# Side-chain swaps in a minibinder for GrpE

The target is protein GrpE from Bacillales.

Target sequence: MNVEDKEAAHVENGADEVNEAEDGQSEAPPSEAESGASPEREEDKTPHRERLEELEKHVSKLERELSEMKDRYLRVQADLENFRRRTRKEKEEQAKYAALPVVKALLPALDNLERALDAARSENASSDGLGQGVEMVTKQMFDILKEFGLESIPSVGEPFNPEFHEAVMTVESEEHESGTVVEELQKGYLLKDRVIRPAMVKVSQ

Starting binder sequence: SSPSGSGLSKKERKREATKETTPGLEDALQINIDTLQDMIANDNEPDEEIAAMMKRLRAKIIELIRSLIMLIRAFKKQLQ

Backbone model:
Amino acid sequence: MNVEDKEAAHVENGADEVNEAEDGQSEAPPSEAESGASPEREEDKTPHRERLEELEKHVSKLERELSEMKDRYLRVQADLENFRRRTRKEKEEQAKYAALPVVKALLPALDNLERALDAARSENASSDGLGQGVEMVTKQMFDILKEFGLESIPSVGEPFNPEFHEAVMTVESEEHESGTVVEELQKGYLLKDRVIRPAMVKVSQ
Amino acid sequence: SSPSGSGLSKKERKREATKETTPGLEDALQINIDTLQDMIANDNEPDEEIAAMMKRLRAKIIELIRSLIMLIRAFKKQLQ
């Protein structure tokens, strides 16, 4: 029995063999024994049994730790998925009104274009094309903004509604019932379901 | 039909009305372009997809406003 090699032990504790290999160049006489053959063999048998029990305990511990790590990994994955779901909902809500700053910046331009179109219509009795060109491009601009949810607030002929209209004066009108919008002084606008600016109107008494 | 504004021809009244309206509108539209360009340059939107969409929207609107300015300028040249 050549098990003596006390190097033993280790099968793998070893890393054992680690350095011993250097001095192990002393020849490997093939005379080795079957398990536990020499006196040390009995002693070796006893330590080997204790080492097997320690290894079994160590394996069980590692298996429990691996299971705990798997459980933790699954919880982290679930938390990540929940975070992604919340973030997607927040992004969708943010995108809903993303055009709001652009539309607010453009309101003076829309007002100026409407004034220019009104002036051009006063001159269009002479058949000039500037008003038609301005109107066409202005409509293209409005159509683009409508794709993002811009709408004008209906006003003339509608019942006055303080959520959408701001009355700057009241007038008497025989053509409209009391509390009706009779004239729009400044266009109001909605972005989706949010009033950006109420329409400024005259209301009948 | 009594001429409105005796002393001025129909063509002269048209030129005067256009002059008063057109220069103010052109300058106002240019200010709007400058505002939109500043918004592009100062955009701090963290979502890259939303930022790209808004940049494209602003660029489209700027292009349309430039077309309006060109139309106004061409009309002013026709009246000269």
């Amino acid at each position: 029995m050549n098990v003596e090699d006390k190097e033993a032990a280790h099968v793998e504790n070893g890393a054992d063999e680690v350095n011993e290999a250097e001095d192990g160049q002393s020849e490997a006489p093939p005379s080795e024994a079957e398990s536990g053959a020499s006196p040390e063999r009995e002693e070796d048998k006893t330590p080997h049994r204790e080492r097997l029990e320690e290894l079994e305990k160590h394996v069980s511990k590692l298996e429990r730790e691996l299971s705990e790590m798997k459980d933790r990994y699954l919880r982290v994955q679930a938390d990540l998925e929940n975070f992604r779901r919340r973030t997607r909902k927040e992004k969708e809500e943010q995108a809903k009104y993303a055009a709001l700053p652009v539309v607010k910046a453009l309101l003076p331009a829309l007002d100026n274009l409407e004034r220019a179109l009104d002036a051009a219509r006063s001159e269009n009795a002479s058949s000039d094309g500037l008003g038609q060109g301005v109107e066409m491009v202005t409509k293209q601009m409005f159509d683009i903004l409508k794709e993002f949810g811009l709408e004008s607030i209906p006003s003339v002929g509608e019942p006055f509604n303080p959520e959408f209209h701001e009355a700057v004066m009241t007038v008497e009108s025989e053509e409209h019932e009391s509390g009706t919008v009779v004239e729009e002084l400044q266009k109001g606008y909605l972005l989706k379901d949010r009033v950006i600016r109420p329409a400024m109107v005259k209301v009948s008494q | 039909s009594s001429p409105s504004g005796s002393g001025l021809s129909k063509k002269e009244r048209k030129r005067e009305a256009t002059k008063e309206t057109t220069p103010g509108l052109e300058d106002a539209l240019q200010i709007n372009i400058d505002t939109l360009q500043d918004m592009i340059a100062n955009d701090n939107e963290p979502d890259e997809e939303i930022a790209a969409m808004m940049k494209r929207l602003r660029a489209k609107i700027i292009e349309l406003i430039r077309s309006l300015i060109m139309l106004i300028r061409a009309f002013k040249k026709q009246l000269q």

All structures and binding outcomes described here come from computation, not from measurement.

## 1. K14N and I50F

Incorporating K14N and I50F is predicted to reduce affinity sharply. In the parent, K14 on the binder's first helix only grazes target E123, while I50 on the second rests against target Q94 and A95. The mutant cannot be placed reliably, so there are no new contacts to inspect. A phenyl ring may fit poorly where isoleucine sits, but the two swaps cannot be separated.

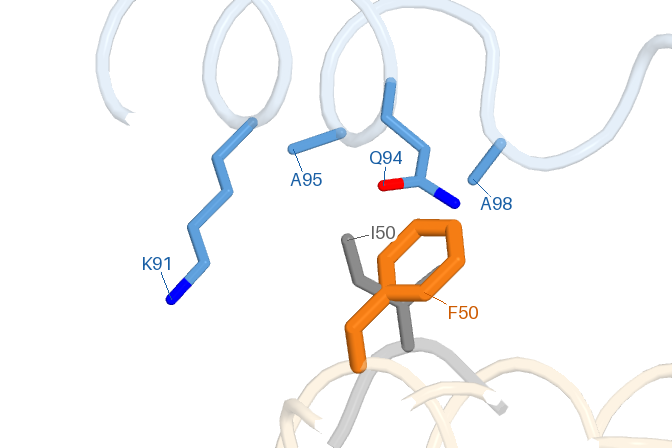
I50F beside target K91, Q94, A95 and A98, with the old side chain gray, the new one orange and target residues blue. Here and below, any dashes link polar atoms that lie close in one sampled model; only those that persist from model to model count as bonds in the text.

## 2. N32L and L57S

When N32L and L57S are introduced, the modelled complex is much weaker. Binder N32, on the first helix, merely brushes target A105 and A109, whereas L57 lies against target V102 and F148. No dependable pose emerges. I suspect serine is too small and polar to cover that hydrophobic patch, though N32L may contribute.

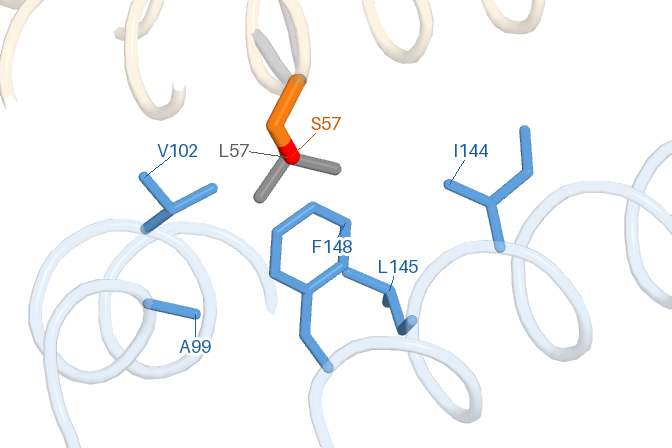
L57S, laid onto the parent's pose, with target A99, V102, I144, L145 and F148.

## 3. K14Q, E49R and I50K

For K14Q, E49R and I50K together, the predicted effect on binding is strongly unfavorable. The parent's E49 forms a salt bridge with target K91, and its I50 meets target Q94 and A95. The mutant puts positive charges at both positions, so repulsion from K91 is a plausible cause, and it also removes the lysine near target E123. Without a trustworthy pose, this remains inference.

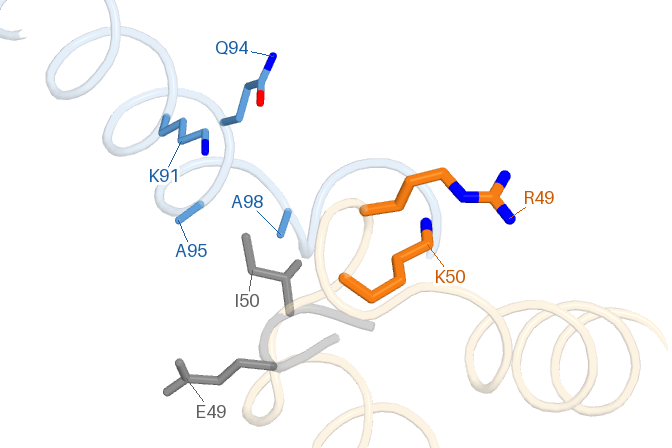
I50K and E49R near target K91, Q94, A95 and A98.

## 4. G24A and S67D

The G24A, S67D variant is predicted to bind more strongly than the parent. Neither original residue holds a steady contact with the target. A24 still has none, but D67, on the second helix, now leans against target V137. An aspartate beside a valine is hardly a full explanation, and replacing glycine with alanine may also steady the first helix. This mutant becomes the parent.

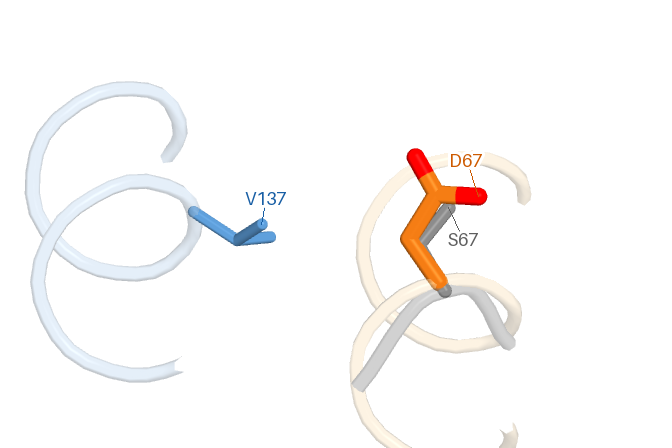
S67D next to target V137.

## 5. P23A, Q37K and K77A

The combination of P23A, Q37K and K77A improves predicted affinity. None of these binder positions keeps steady contact with the target before or after, although elsewhere binder K14 gains a salt bridge to target E123. Removing a proline may let the first helix form more regularly and position that lysine, but no single swap can be credited. All three are carried forward.

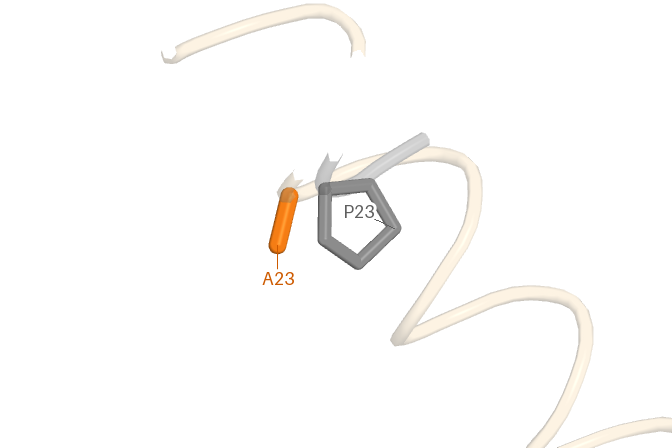
P23A, with no target residue close enough to draw.

## 6. R56I and L68K

Computationally, the binder carrying R56I and L68K binds far less well than the parent. Both lie on the second helix, where R56 has no lasting contact but L68 nestles among target L113, V134 and V137. The mutant finds no convincing position. Burying a charge among those hydrocarbon side chains is the likelier problem.

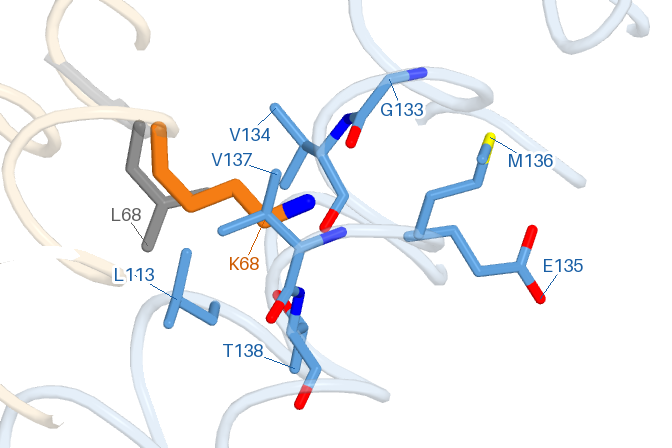
L68K, overlaid on the parent's pose, with target L113 and the stretch from G133 to T138.

## 7. L36V and M39L

Incorporating L36V and M39L should, by prediction, cut affinity substantially. On the first helix, V36 sits against target L106, which L36 only skimmed. M39 reached target P101 and V102, but L39 keeps only P101, perhaps because branched leucine lacks methionine's reach. Binder L25 and N32 gain contacts, while the K14 salt bridge and the contact between D67 and target V137 disappear.

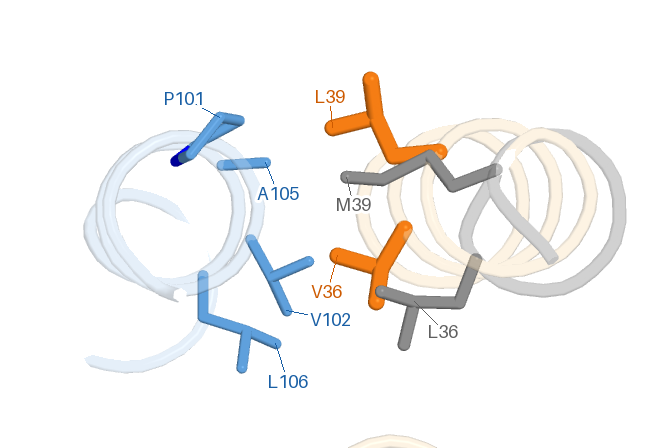
M39L and L36V with target P101, V102, A105 and L106.

## 8. T22Y and E45H

With T22Y and E45H introduced, the complex is predicted to be far weaker. Y22, on the first helix, engages target L130 more fully than threonine did. In the binder's loop, however, H45 loses the hydrogen bond that E45 made to target Q94. Binder T18 picks up a hydrogen bond to target E123, but K14 lets go of that glutamate and D67 leaves target V137. The lost interactions may outweigh the extra aromatic surface.

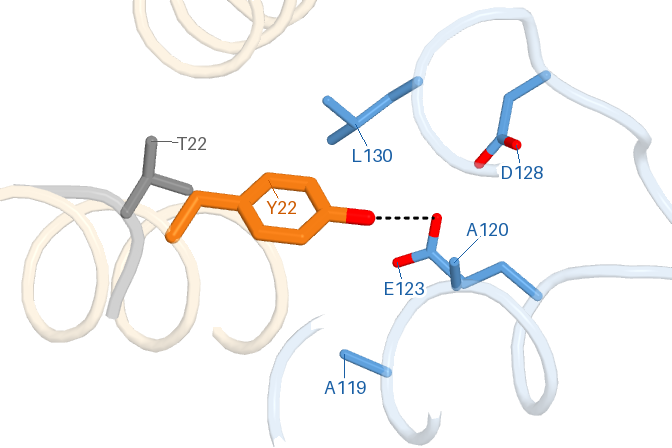
T22Y among target A119, A120, E123, D128 and L130.

## 9. A28V, E45V and I61F

The computed effect of A28V, E45V and I61F on binding is heavily unfavorable. The binder adopts a different pose, in which V28 loses alanine's light touch on target N112 and V45 lacks the hydrogen bond to target Q94. I61 lay against target L106, M141 and L145, whereas F61 meets target M69, R72, Y73 and V76, another site altogether. The ring may be too bulky for the original pocket, though any of the swaps could drive the move.

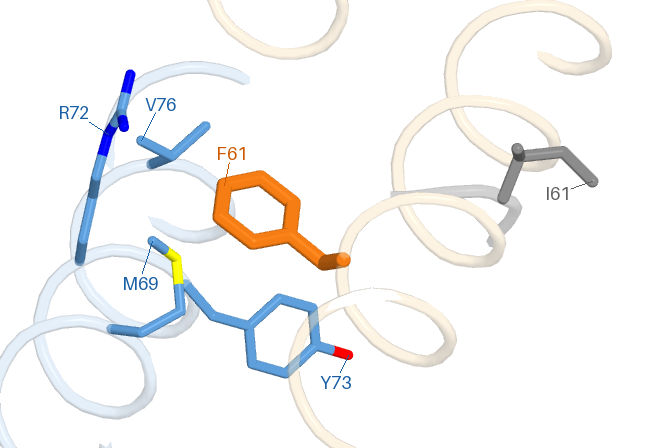
I61F, with the old binder laid onto the new pose, near target M69, R72, Y73 and V76.

## 10. K14P and I65V

The K14P, I65V variant is a weaker predicted binder than the parent. Proline stays loosely beside target E123 but cannot form lysine's salt bridge, and it may distort the first helix. Binder position 65 remains marginal, trading a faint contact with target L106 for one with M141. Binder T21 gains target A116, while I61 loses target M141 and D67 loses target V137, suggesting that the second helix sits less snugly.

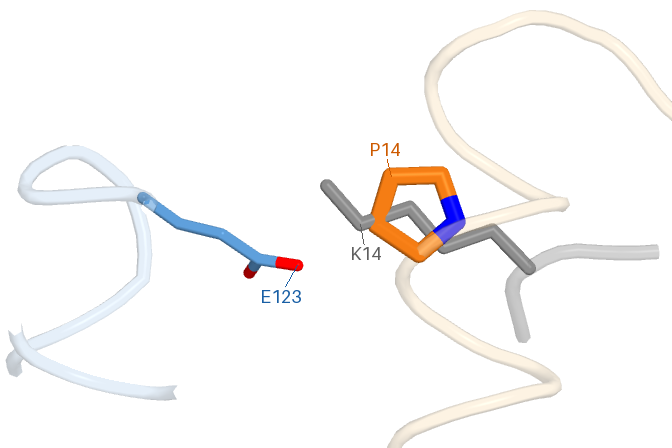
K14P beside target E123.

## 11. M54L and F75L

Pairing M54L with F75L greatly weakens predicted affinity. On the second helix, M54 spans target A98, A99 and F148, but L54 retains only A98. L75 keeps phenylalanine's contact with target L130, and binder T21, L64 and A74 gain contacts. The visible loss is therefore at position 54, where a long, flexible side chain seems useful, although that swap is not isolated.

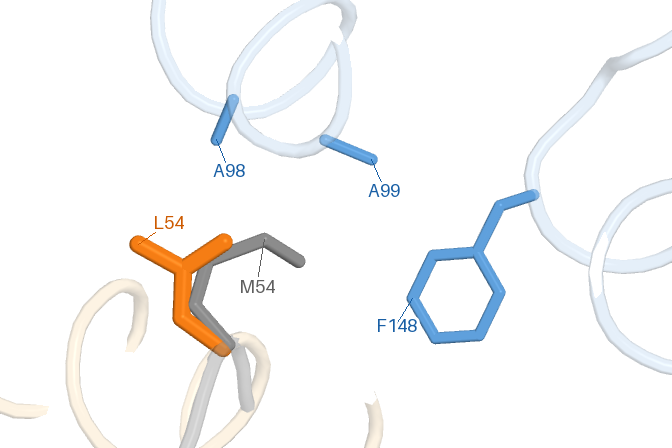
M54L with target A98, A99 and F148.

## 12. M39L and D67F

In the calculation, the binder carrying M39L and D67F compares very poorly with the parent. Once more, L39 holds target P101 but gives up V102. F67 lies against target V137 as aspartate did, gaining no new partner. The K14 salt bridge goes, as does the contact between binder I61 and target M141. The repeated loss of V102 points toward M39L, but both mutants containing it carry another swap.

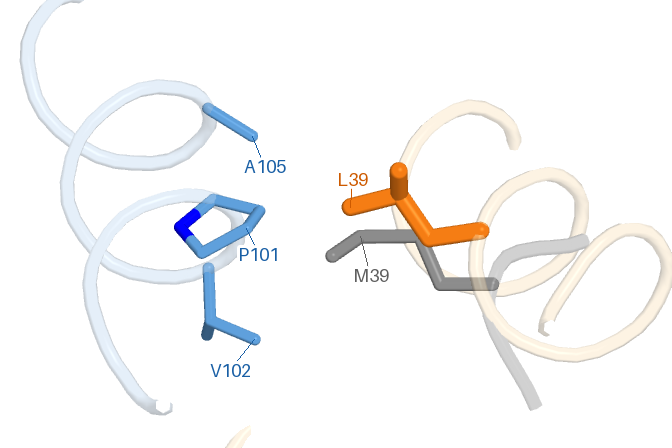
M39L near target P101, V102 and A105.

## 13. T22N, L57E and L68Y

Incorporating T22N, L57E and L68Y is expected to lower affinity severely. The binder docks differently, and N22 loses threonine's slight contact with target L130. E57 abandons target V102 and F148 for A95, while Y68 moves from target L113, V134 and V137 to L106 and M141. As with serine at 57 and lysine at 68, polar groups appear ill suited to these hydrophobic surfaces.

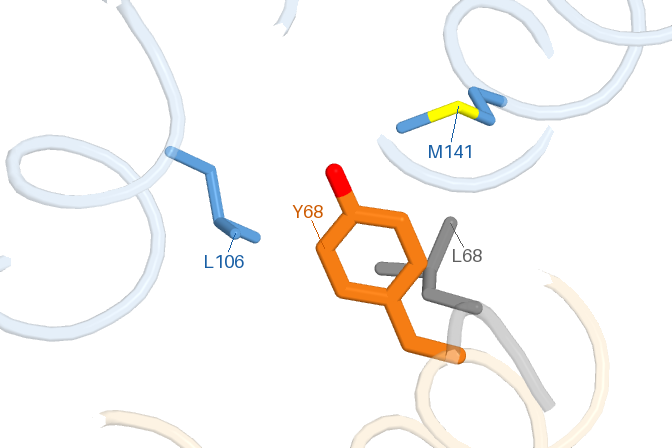
L68Y, with the old binder superimposed on the new pose, beside target L106 and M141.

## 14. T35I and L57W

When T35I and L57W are introduced, the predicted complex is tighter. On the first helix, T35 only grazed target A105, but I35 settles against A105 and L106. W57 keeps target F148 and exchanges V102 for A99. Both swaps add nonpolar surface facing a hydrophobic region, which probably helps, though their shares are unknown.

The pose also shifts. Binder R13 takes over the salt bridge to target E123, K14 moves to target A125, and L25 leaves target N112. This mutant becomes the parent.

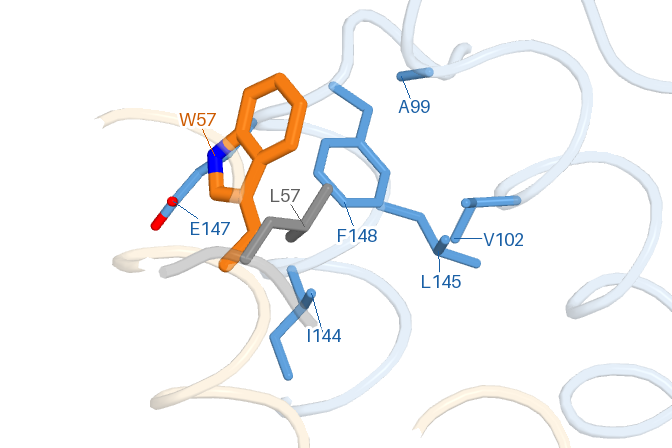
L57W among target A99, V102, I144, L145, E147 and F148.

## 15. A74R and F75N

For A74R with F75N, the predicted effect on binding is roughly neutral. Near the end of the second helix, F75 covered target S126, L130 and V134, whereas N75 only brushes L130. R74, replacing an alanine that skimmed L130, donates a hydrogen bond to the backbone of target G129. Binder T21 and L25 gain contacts, and K14 loses target A125. Gains and losses may cancel, so the ring at 75 seems dispensable in this setting. The parent is retained.

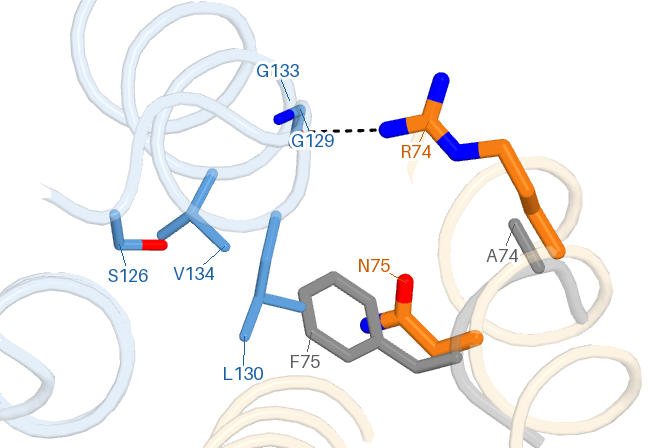
F75N and A74R with target S126, G129, L130, G133 and V134.

## 16. W57L and K60Y

The W57L, K60Y variant is predicted to bind much more weakly than the parent. L57 keeps target F148 but loses A99. Y60 still meets target I144 but cannot replace lysine's salt bridge to E147. The pose shifts, adding contacts for binder L25 and M39 while pulling R13 off target E123 and K14 off target A125. The smaller side chain at 57 and the missing charge at 60 could both matter.

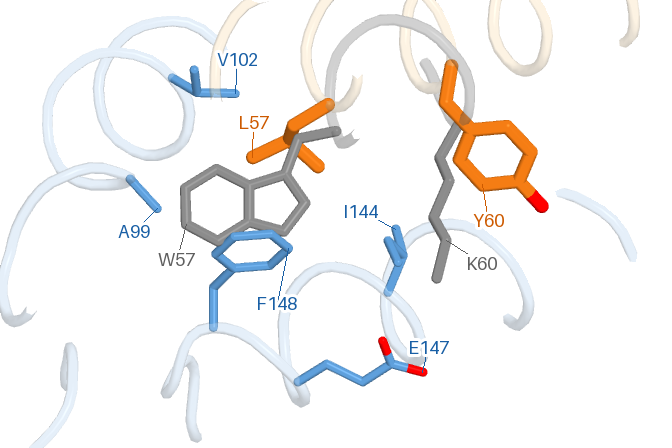
W57L and K60Y with target A99, V102, I144, E147 and F148.

## The best design and what GrpE favors

The best design is mutant 14, which carries P23A, G24A, T35I, Q37K, L57W, S67D and K77A. It is predicted to bind far better than the starting binder, with a confidently modelled interface.

Final binder sequence: SSPSGSGLSKKERKREATKETTAALEDALQINIDILKDMIANDNEPDEEIAAMMKRWRAKIIELIRDLIMLIRAFKAQLQ

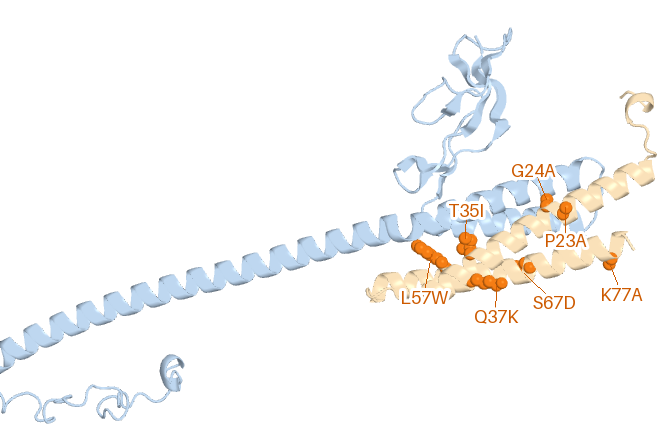
The whole final complex, with the target pale blue, the binder pale orange and side chains that differ from the start as orange spheres.

The predictions favor two helices presenting hydrophobic side chains along the target's helical surface. On the binder's second helix, I50 and M54 cover the target from Q94 to A99, W57 meets target F148, L64 meets target M141 and I144, and L68 and L71 flank target V137. Position 57 appears to want a large nonpolar group, while 75 is more forgiving. On the first helix, I35 and M39 cover target V102, A105 and L106, and the small A24 and A28 lie close against the target between A109 and A116.

Around this core, the models favor complementary charges: binder R13 with target E123, D27 with target R115, D47 with target K91 and K60 with target E147. Binder D67 ends up hydrogen-bonded to target Q140.

The predictions argue against polar or charged side chains at binder positions 57 and 68, positive charge at 49 and 50, phenylalanine at 50, 61 or 67, leucine replacing methionine at 39 or 54, and proline in the first helix. Each lesson comes from swaps made in combination, so it is a tendency, with no single residue's role established.